Substitutions in an antibody Fv against a DUF4939 protein

The target was a DUF4939 domain-containing protein from Ustilago sp. UG-2017a, possibly a single domain of it: MAPPNHSERIESLEDQEPEAFTGERGHLEPFLAQVDVFLWLNPGRFINDSDQILWLSTLLRGVAHQWFYPHLSAVNPPAWLTDYPLFINQLRVCHRPKDTGSMETIGS

The starting binder was an antibody Fv: VH: EVQLVESGGGLMRPGGSLKLSCAASGFTFSDYLMSWVRQTPEKRLEWVAYIQYDGGNKYYADTEKGRFTISRDNAKNTLYLQLSSLKIEDTAMYYCVRSRKDSMGFDYWGQGTSVTVSS VL: DIKMTQSPSSMYASLGERVTFTCKASQDVDDFVSWFQQRPGKSPKTLIYRASTLEDGVPSRFSGSGSGQDYSLTISSLEYEDMGVYFCLQNFYLPFTFGGGTKLELK

Predicted complex (target, then binder):
Amino acid sequence: MAPPNHSERIESLEDQEPEAFTGERGHLEPFLAQVDVFLWLNPGRFINDSDQILWLSTLLRGVAHQWFYPHLSAVNPPAWLTDYPLFINQLRVCHRPKDTGSMETIGS
Amino acid sequence: EVQLVESGGGLMRPGGSLKLSCAASGFTFSDYLMSWVRQTPEKRLEWVAYIQYDGGNKYYADTEKGRFTISRDNAKNTLYLQLSSLKIEDTAMYYCVRSRKDSMGFDYWGQGTSVTVSS
Amino acid sequence: DIKMTQSPSSMYASLGERVTFTCKASQDVDDFVSWFQQRPGKSPKTLIYRASTLEDGVPSRFSGSGSGQDYSLTISSLEYEDMGVYFCLQNFYLPFTFGGGTKLELK
């Protein structure tokens, strides 16, 4: 049995939403690991990928929030707002630990 | 090898309805985002819609909103496009297109099915 | 919507020539640009995705380049089977939009 049923979840696990991601270097992959655990424990929580992306966006702070927020109000929104795997890839591309040549990172 | 075969096109009057089908083979259909793209008689290409691999999210070009419905049946490896309230400007060759997993870009195109709307 | 501008609508070239197609986006599309070839009477075929990556099975004489708003497709040495219409697409913003195409004709 992969995820626990609701009645068997320990109360301490119910408070295990991922901590916010501020855009700080080296902290993205630990953040995403926490996101993966949360999603595994809460299957069916989100109706679709856009809903899941919007939820994750509530955990973005600092430069990560500043990167994300303008896309929500764009007249022509990015396609990755509609596909969770592509969104995660964009988050990784834009917040990688490699700081030198950051413009080149965005273009790949 | 990857194959996409469209069918269901035809000659229609304005206001009519038509359902296009695309039979997919040579890949795990349920793993891929799928799109419809049309080519007008003037040879312009227009993206029409895409659908996520599980059928959960559907996205349409604004001009087709409310008149067209994209759907898929993963058990039958088939993509569909329901065309309703057809207009003369819907006359086009309709292509079934597979999206790449890593970029949503198009990697394989079907041969197309022709829709002609005339009075 | 993002406008993808291809100009001119047609060009002439001789076998063996280097040919370059251009495509300009109305705003930065983050290298989410693809190139397609449509031979007469055929469906489009993907050549390039992500601005510069060759699709599997596409001859190495094709290459893509560009960034931001300006993108190019190059045929290093034109062959007879390369005649047709070439389209660009941006797929960074919804809706996805194509250029108007450039027809390549033999001189």

The site comprised target residues Asn48 to Ser50 and much of the stretch from Val75 to Gln90, both partly loop and partly helix. VH CDR-H2 faced target Asn48, Asp49, Ser50 and Thr82, while VL CDR-L3 lay along target Asn76 to Trp80. Numbering is sequential along each chain.

However plausible, all the structures and binding effects described here were computed, not measured. Each candidate was compared with the parent sequence, the best design up to that point.

1. Where VH p.Asn57Asp was made, predicted affinity was preserved. This CDR-H2 residue lay against target Asn48 and hydrogen-bonded to it as either amide or carboxylate. The two are almost the same shape, and the added charge brought no evident benefit here. The parent sequence was kept.

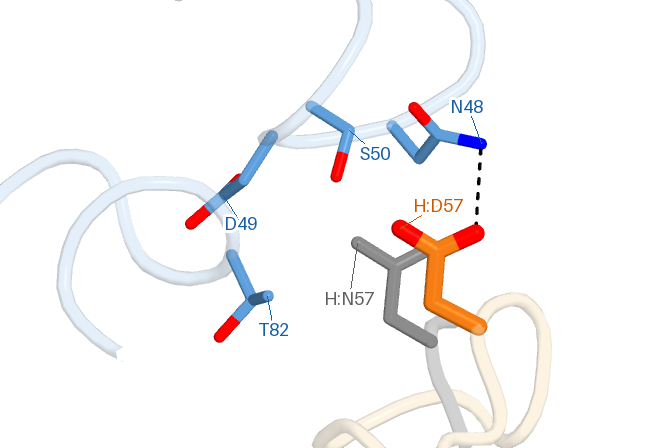
VH p.Asn57Asp near target Asn48, Asp49, Ser50 and Thr82, with the old side chain gray, the new one orange and target residues blue. Each close-up shows one of several predicted models, with close polar atoms joined by dashes; the text counts only contacts that most of the models share.

2. For VL p.Phe92Tyr, the prediction was a neutral change. In CDR-L3, Phe92 rested on target Trp80 and formed a main-chain hydrogen bond with target Ala79. Tyrosine did the same, so the ring seemed to suffice and the hydroxyl to add little. The substitution was not adopted.

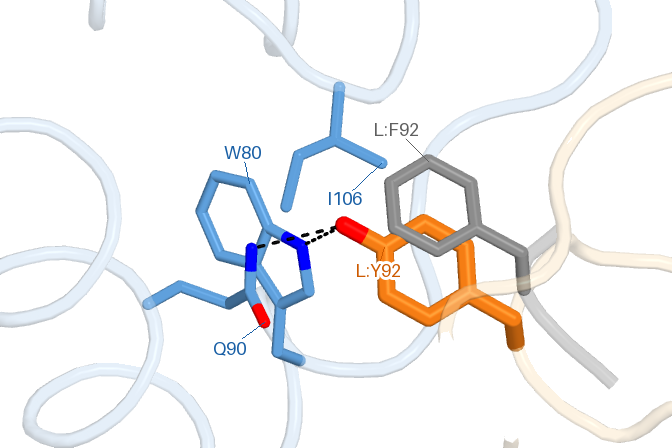
VL p.Phe92Tyr with target Trp80, Gln90 and Ile106.

3. The binder bearing VH p.Ser103Thr was expected to hold the target about as well as the parent sequence. Ser103, in CDR-H3, only grazed target Leu86, and threonine made no lasting contact. A small polar residue at the rim apparently contributed little either way, and serine stayed.

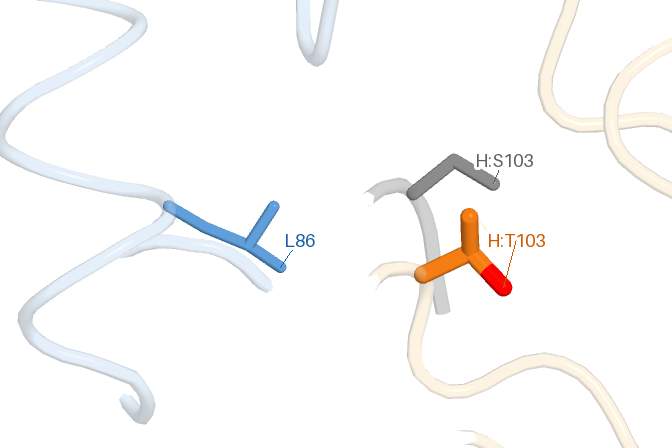
VH p.Ser103Thr with target Leu86.

4. Given VL p.Phe92Ile, the model expected diminished binding. The candidate could not be placed reliably on the target, so the fate of the contacts with target Ala79 and Trp80 was unknown. Isoleucine is hydrophobic but short and β-branched, probably a poor replacement for a flat ring against tryptophan. Phe92 was retained.

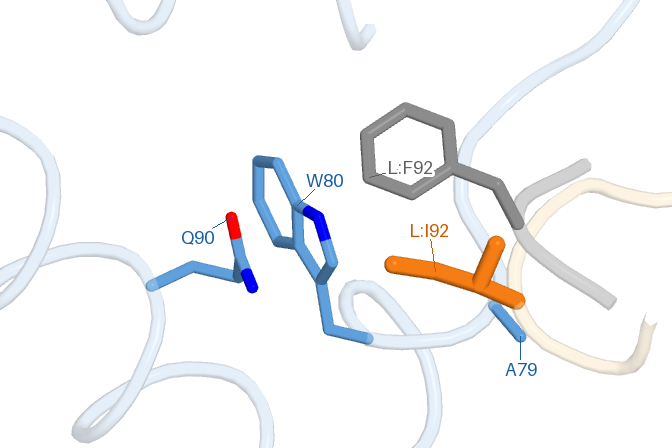
VL p.Phe92Ile with target Ala79, Trp80 and Gln90.

5. The VH p.Tyr59Lys variant lost predicted affinity. Tyr59, in CDR-H2, had hydrogen-bonded to target Ser50 and leaned on target Thr82, whereas the lysine candidate gave no trustworthy binding geometry. A flexible, charged chain presumably could not replace a rigid ring with a well-placed hydroxyl. It was set aside.

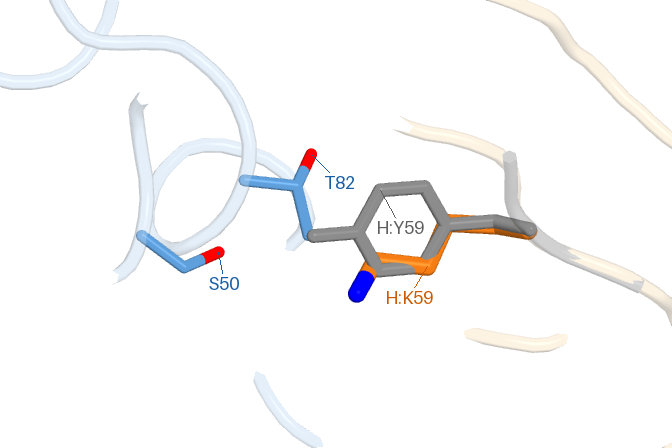
VH p.Tyr59Lys, laid onto the earlier design's pose, with target Ser50 and Thr82.

6. With VH p.Tyr53His, computed affinity held roughly steady. Tyr53 of CDR-H2 brushed target Asp49, Asp83 and Pro85; histidine brushed only Asp49, and the hydrogen bond from VH Tyr59 to target Ser50 disappeared. Neither ring engaged the aspartates firmly, which may explain why the exchange mattered little. The parent sequence stood.

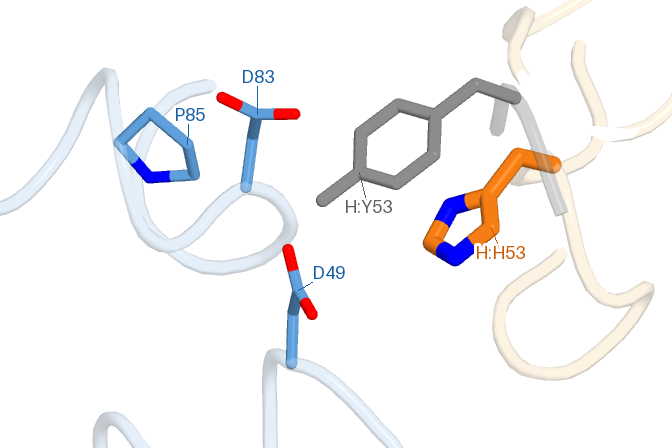
VH p.Tyr53His with target Asp49, Asp83 and Pro85.

7. For VH p.Tyr53Arg, the prediction was an improvement. Glancing contacts gave way to salt bridges with target Asp49 and Asp83. Arginine has the reach and the stable positive charge that tyrosine and histidine lack, which likely suited this acidic patch. This candidate became the parent sequence.

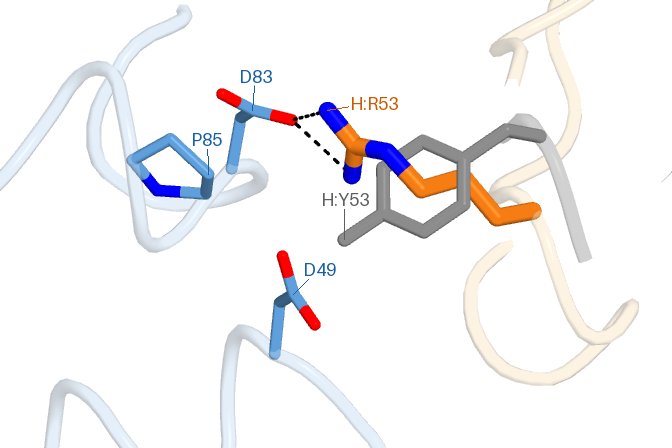
VH p.Tyr53Arg with target Asp49, Asp83 and Pro85.

8. The binder bearing VL p.Phe32Ala was predicted to bind less well than the parent sequence. In that parent, Phe32 of CDR-L1 pressed against target Leu86; with alanine, the model found no dependable arrangement of the complex. Trimming the ring to a methyl group probably removed useful hydrophobic cover, and the candidate was dropped.

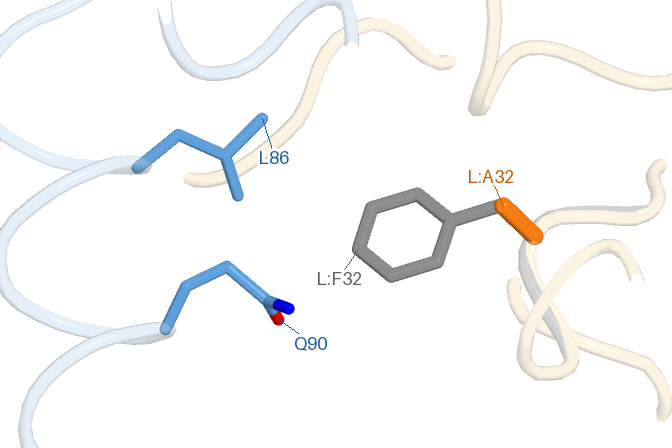
VL p.Phe32Ala, laid onto the earlier design's pose, with target Leu86 and Gln90.

9. Given VL p.Phe92Met, expected binding was diminished. Methionine kept both the main-chain bond to target Ala79 and the contact with target Trp80, so the contacts alone did not explain the loss. Taken with the tyrosine and isoleucine candidates, it suggested that this position needed an aromatic ring, beyond mere hydrophobicity. Phe92 remained.

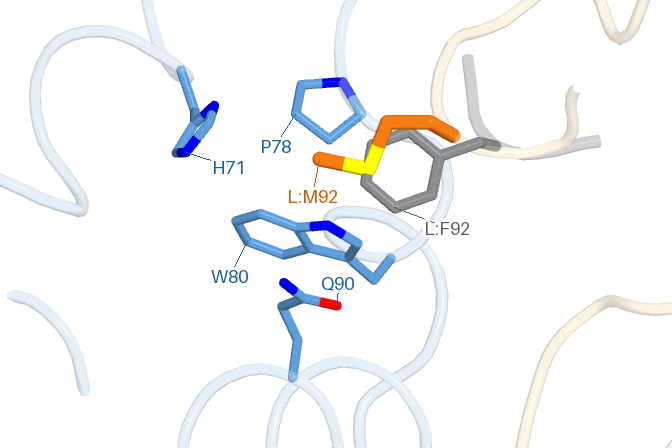
VL p.Phe92Met with target His71, Pro78, Trp80 and Gln90.

10. The VL p.Leu94Gly variant suffered a large loss of predicted affinity. The backbone of this CDR-L3 leucine had hydrogen-bonded to target Asn76 and the main chain of Pro77, while its side chain covered target Ala79. The glycine candidate yielded no reliable pose and was rejected. Glycine offers the same backbone groups, but it probably loosened the loop that presented them, besides removing the packing.

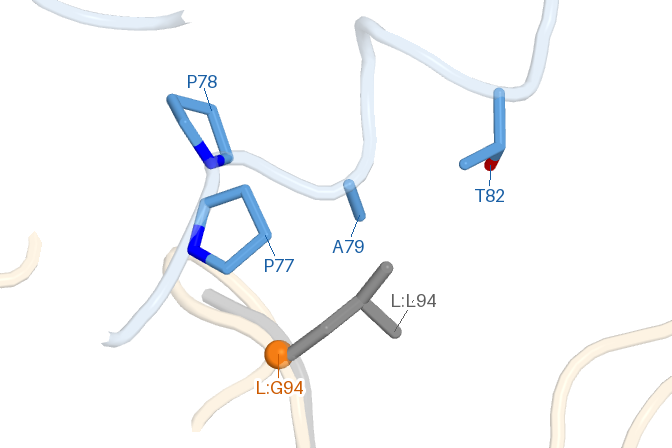
VL p.Leu94Gly, laid onto the earlier design's pose, with target Pro77, Pro78, Ala79 and Thr82.

11. Where VH p.Ser103Met was made, modelled affinity slipped. Methionine, like serine, merely skimmed target Leu86, although VL Phe92 gained a contact with target Pro78. These contacts offered no clear cause; perhaps the longer chain carried a cost without finding a pocket to fill. Serine was kept.

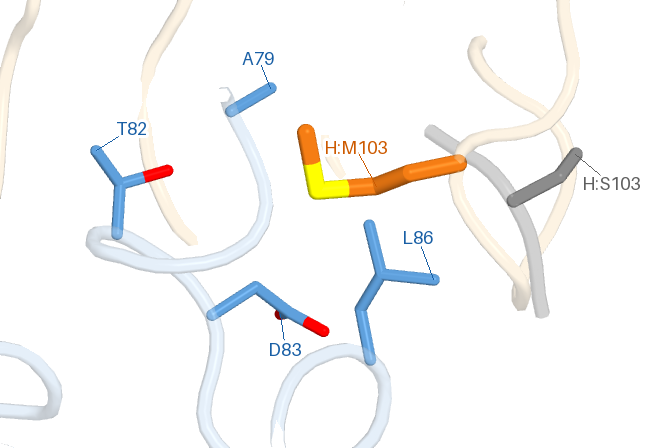
VH p.Ser103Met with target Ala79, Thr82, Asp83 and Leu86.

12. For VH p.Asn57Asp, now made alongside VH Arg53, the prediction was an improvement. Asn57 in this parent hydrogen-bonded to target Asn48 and Ser50. Aspartate kept the bond and packing with Asn48 but lost the bond to Ser50, so the contacts did not account for the gain. Since the same substitution had been neutral in candidate 1, the nearby arginine may have made a negative charge more welcome. This became the parent sequence.

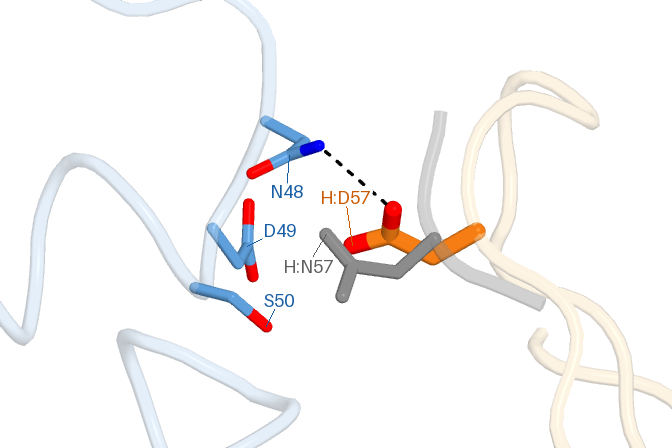
VH p.Asn57Asp with target Asn48, Asp49 and Ser50.

13. The binder bearing VH p.Met104His was expected to hold the target more weakly than the parent sequence. Met104, in CDR-H3, nestled against target Ala79, Asp83 and Leu86; histidine reached only Ala79 and Leu86. A rigid, polar ring was probably ill suited to these nonpolar side chains, and it was not carried forward.

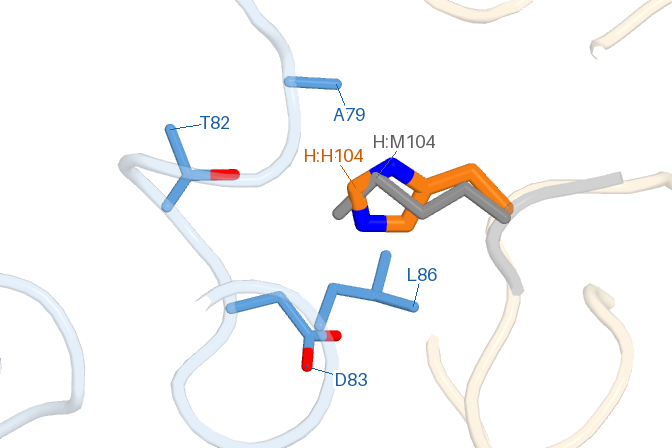
VH p.Met104His with target Ala79, Thr82, Asp83 and Leu86.

14. Given VH p.Tyr50Trp, the model expected reduced binding. The hydroxyl of this CDR-H2 tyrosine had hydrogen-bonded to target Thr82, whereas tryptophan simply lay against it. VH Gln52 picked up a hydrogen bond to target Asp49, which apparently did not make up for the lost bond or the added bulk. Tyr50 stayed.

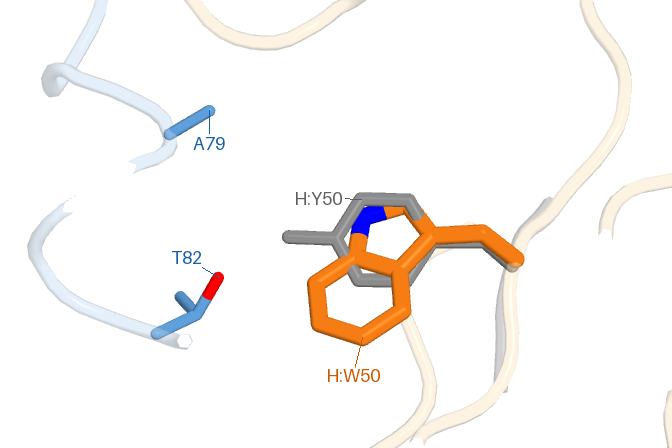
VH p.Tyr50Trp with target Ala79 and Thr82.

15. The VH p.Met104Leu variant kept about the same predicted affinity. Like histidine, leucine touched target Ala79 and Leu86 and gave up Asp83. Their differing outcomes suggested that nonpolar character mattered more here than the Asp83 contact. With nothing gained, methionine was retained.

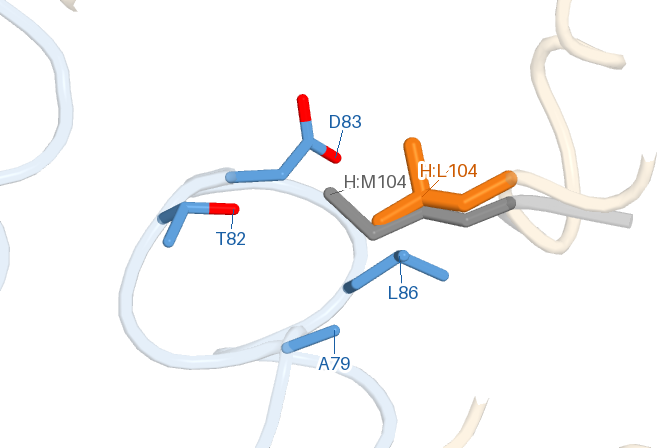
VH p.Met104Leu with target Ala79, Thr82, Asp83 and Leu86.

16. Where VH p.Gln52Lys was made, predicted affinity fell. Gln52, in CDR-H2, hydrogen-bonded to target Asp83 and the backbone of target Thr82. Lysine kept the latter bond and formed salt bridges with target Asp49 and Asp83, which looked favorable on paper. It may have competed with neighboring VH Arg53 for the same acids, or cost too much to strip of water. Glutamine was kept.

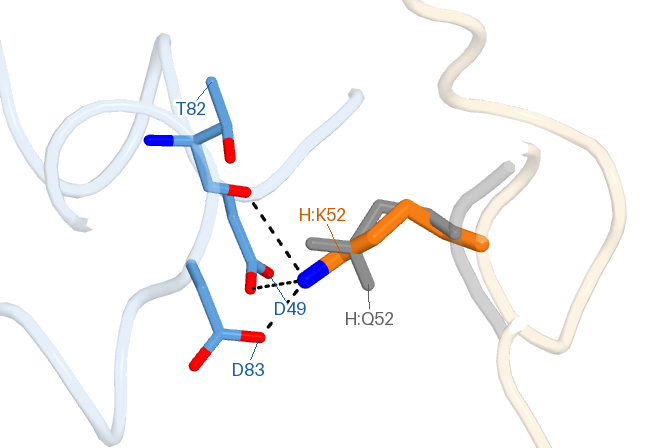
VH p.Gln52Lys with target Asp49, Thr82 and Asp83.

17. For VH p.Asp54Phe, the prediction was an improvement. Neither residue made persistent contact with the target from this CDR-H2 position, but contacts shifted elsewhere. VH Asp57 traded its hydrogen bond to target Asn48 for one to the backbone of target Asp49 and settled against target Thr82. VH Tyr59 left Thr82, and VL Tyr93 left target Pro78. The benefit was presumably indirect, from a reseated loop or the removal of negative charge near an acidic patch. The substitution was adopted.

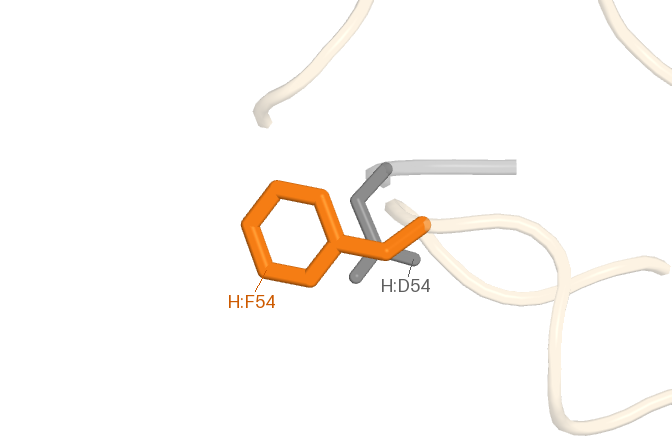
VH p.Asp54Phe, with no target residue close enough to be drawn.

The best design overall combined VH p.Tyr53Arg, p.Asp54Phe and p.Asn57Asp with an unchanged VL. It was predicted to bind far better than the starting binder, although its modelled interface was only moderately certain.

The final sequence was: VH: EVQLVESGGGLMRPGGSLKLSCAASGFTFSDYLMSWVRQTPEKRLEWVAYIQRFGGDKYYADTEKGRFTISRDNAKNTLYLQLSSLKIEDTAMYYCVRSRKDSMGFDYWGQGTSVTVSS VL: DIKMTQSPSSMYASLGERVTFTCKASQDVDDFVSWFQQRPGKSPKTLIYRASTLEDGVPSRFSGSGSGQDYSLTISSLEYEDMGVYFCLQNFYLPFTFGGGTKLELK

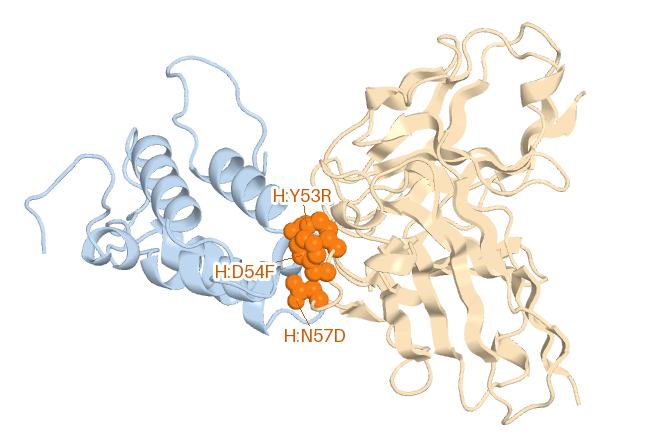
The final complex, with the target pale blue, the binder pale orange and the side chains that differ from the start as orange spheres.

On the nonpolar part of the site, the predictions favored keeping what was there. That meant an aromatic ring at VL 92 against target Trp80, phenylalanine at VL 32 against target Leu86, and methionine or leucine at VH 104 over target Ala79 and Leu86. Leucine at VL 94, whose backbone bonded to the target's Asn76 and Pro77, appeared especially important. VL Asp1, Tyr93 and Phe96 also met the target but were never varied.

On the polar part, the predictions favored arginine at VH 53, which in the final design paired with target Asp49. They also favored neutral glutamine at VH 52 for target Thr82 and Asp83, tyrosine at VH 50 for Thr82, and tyrosine over lysine at VH 59. With the arginine present, aspartate was preferred at VH 57, beside target Asn48 to Ser50, and phenylalanine was then preferred at VH 54, outside the contact surface.

The predictions argued against shrinking VL 32 or 94, removing the ring at VL 92, enlarging VH 50, placing methionine at VH 103 or histidine at VH 104, and adding a further positive charge at VH 52.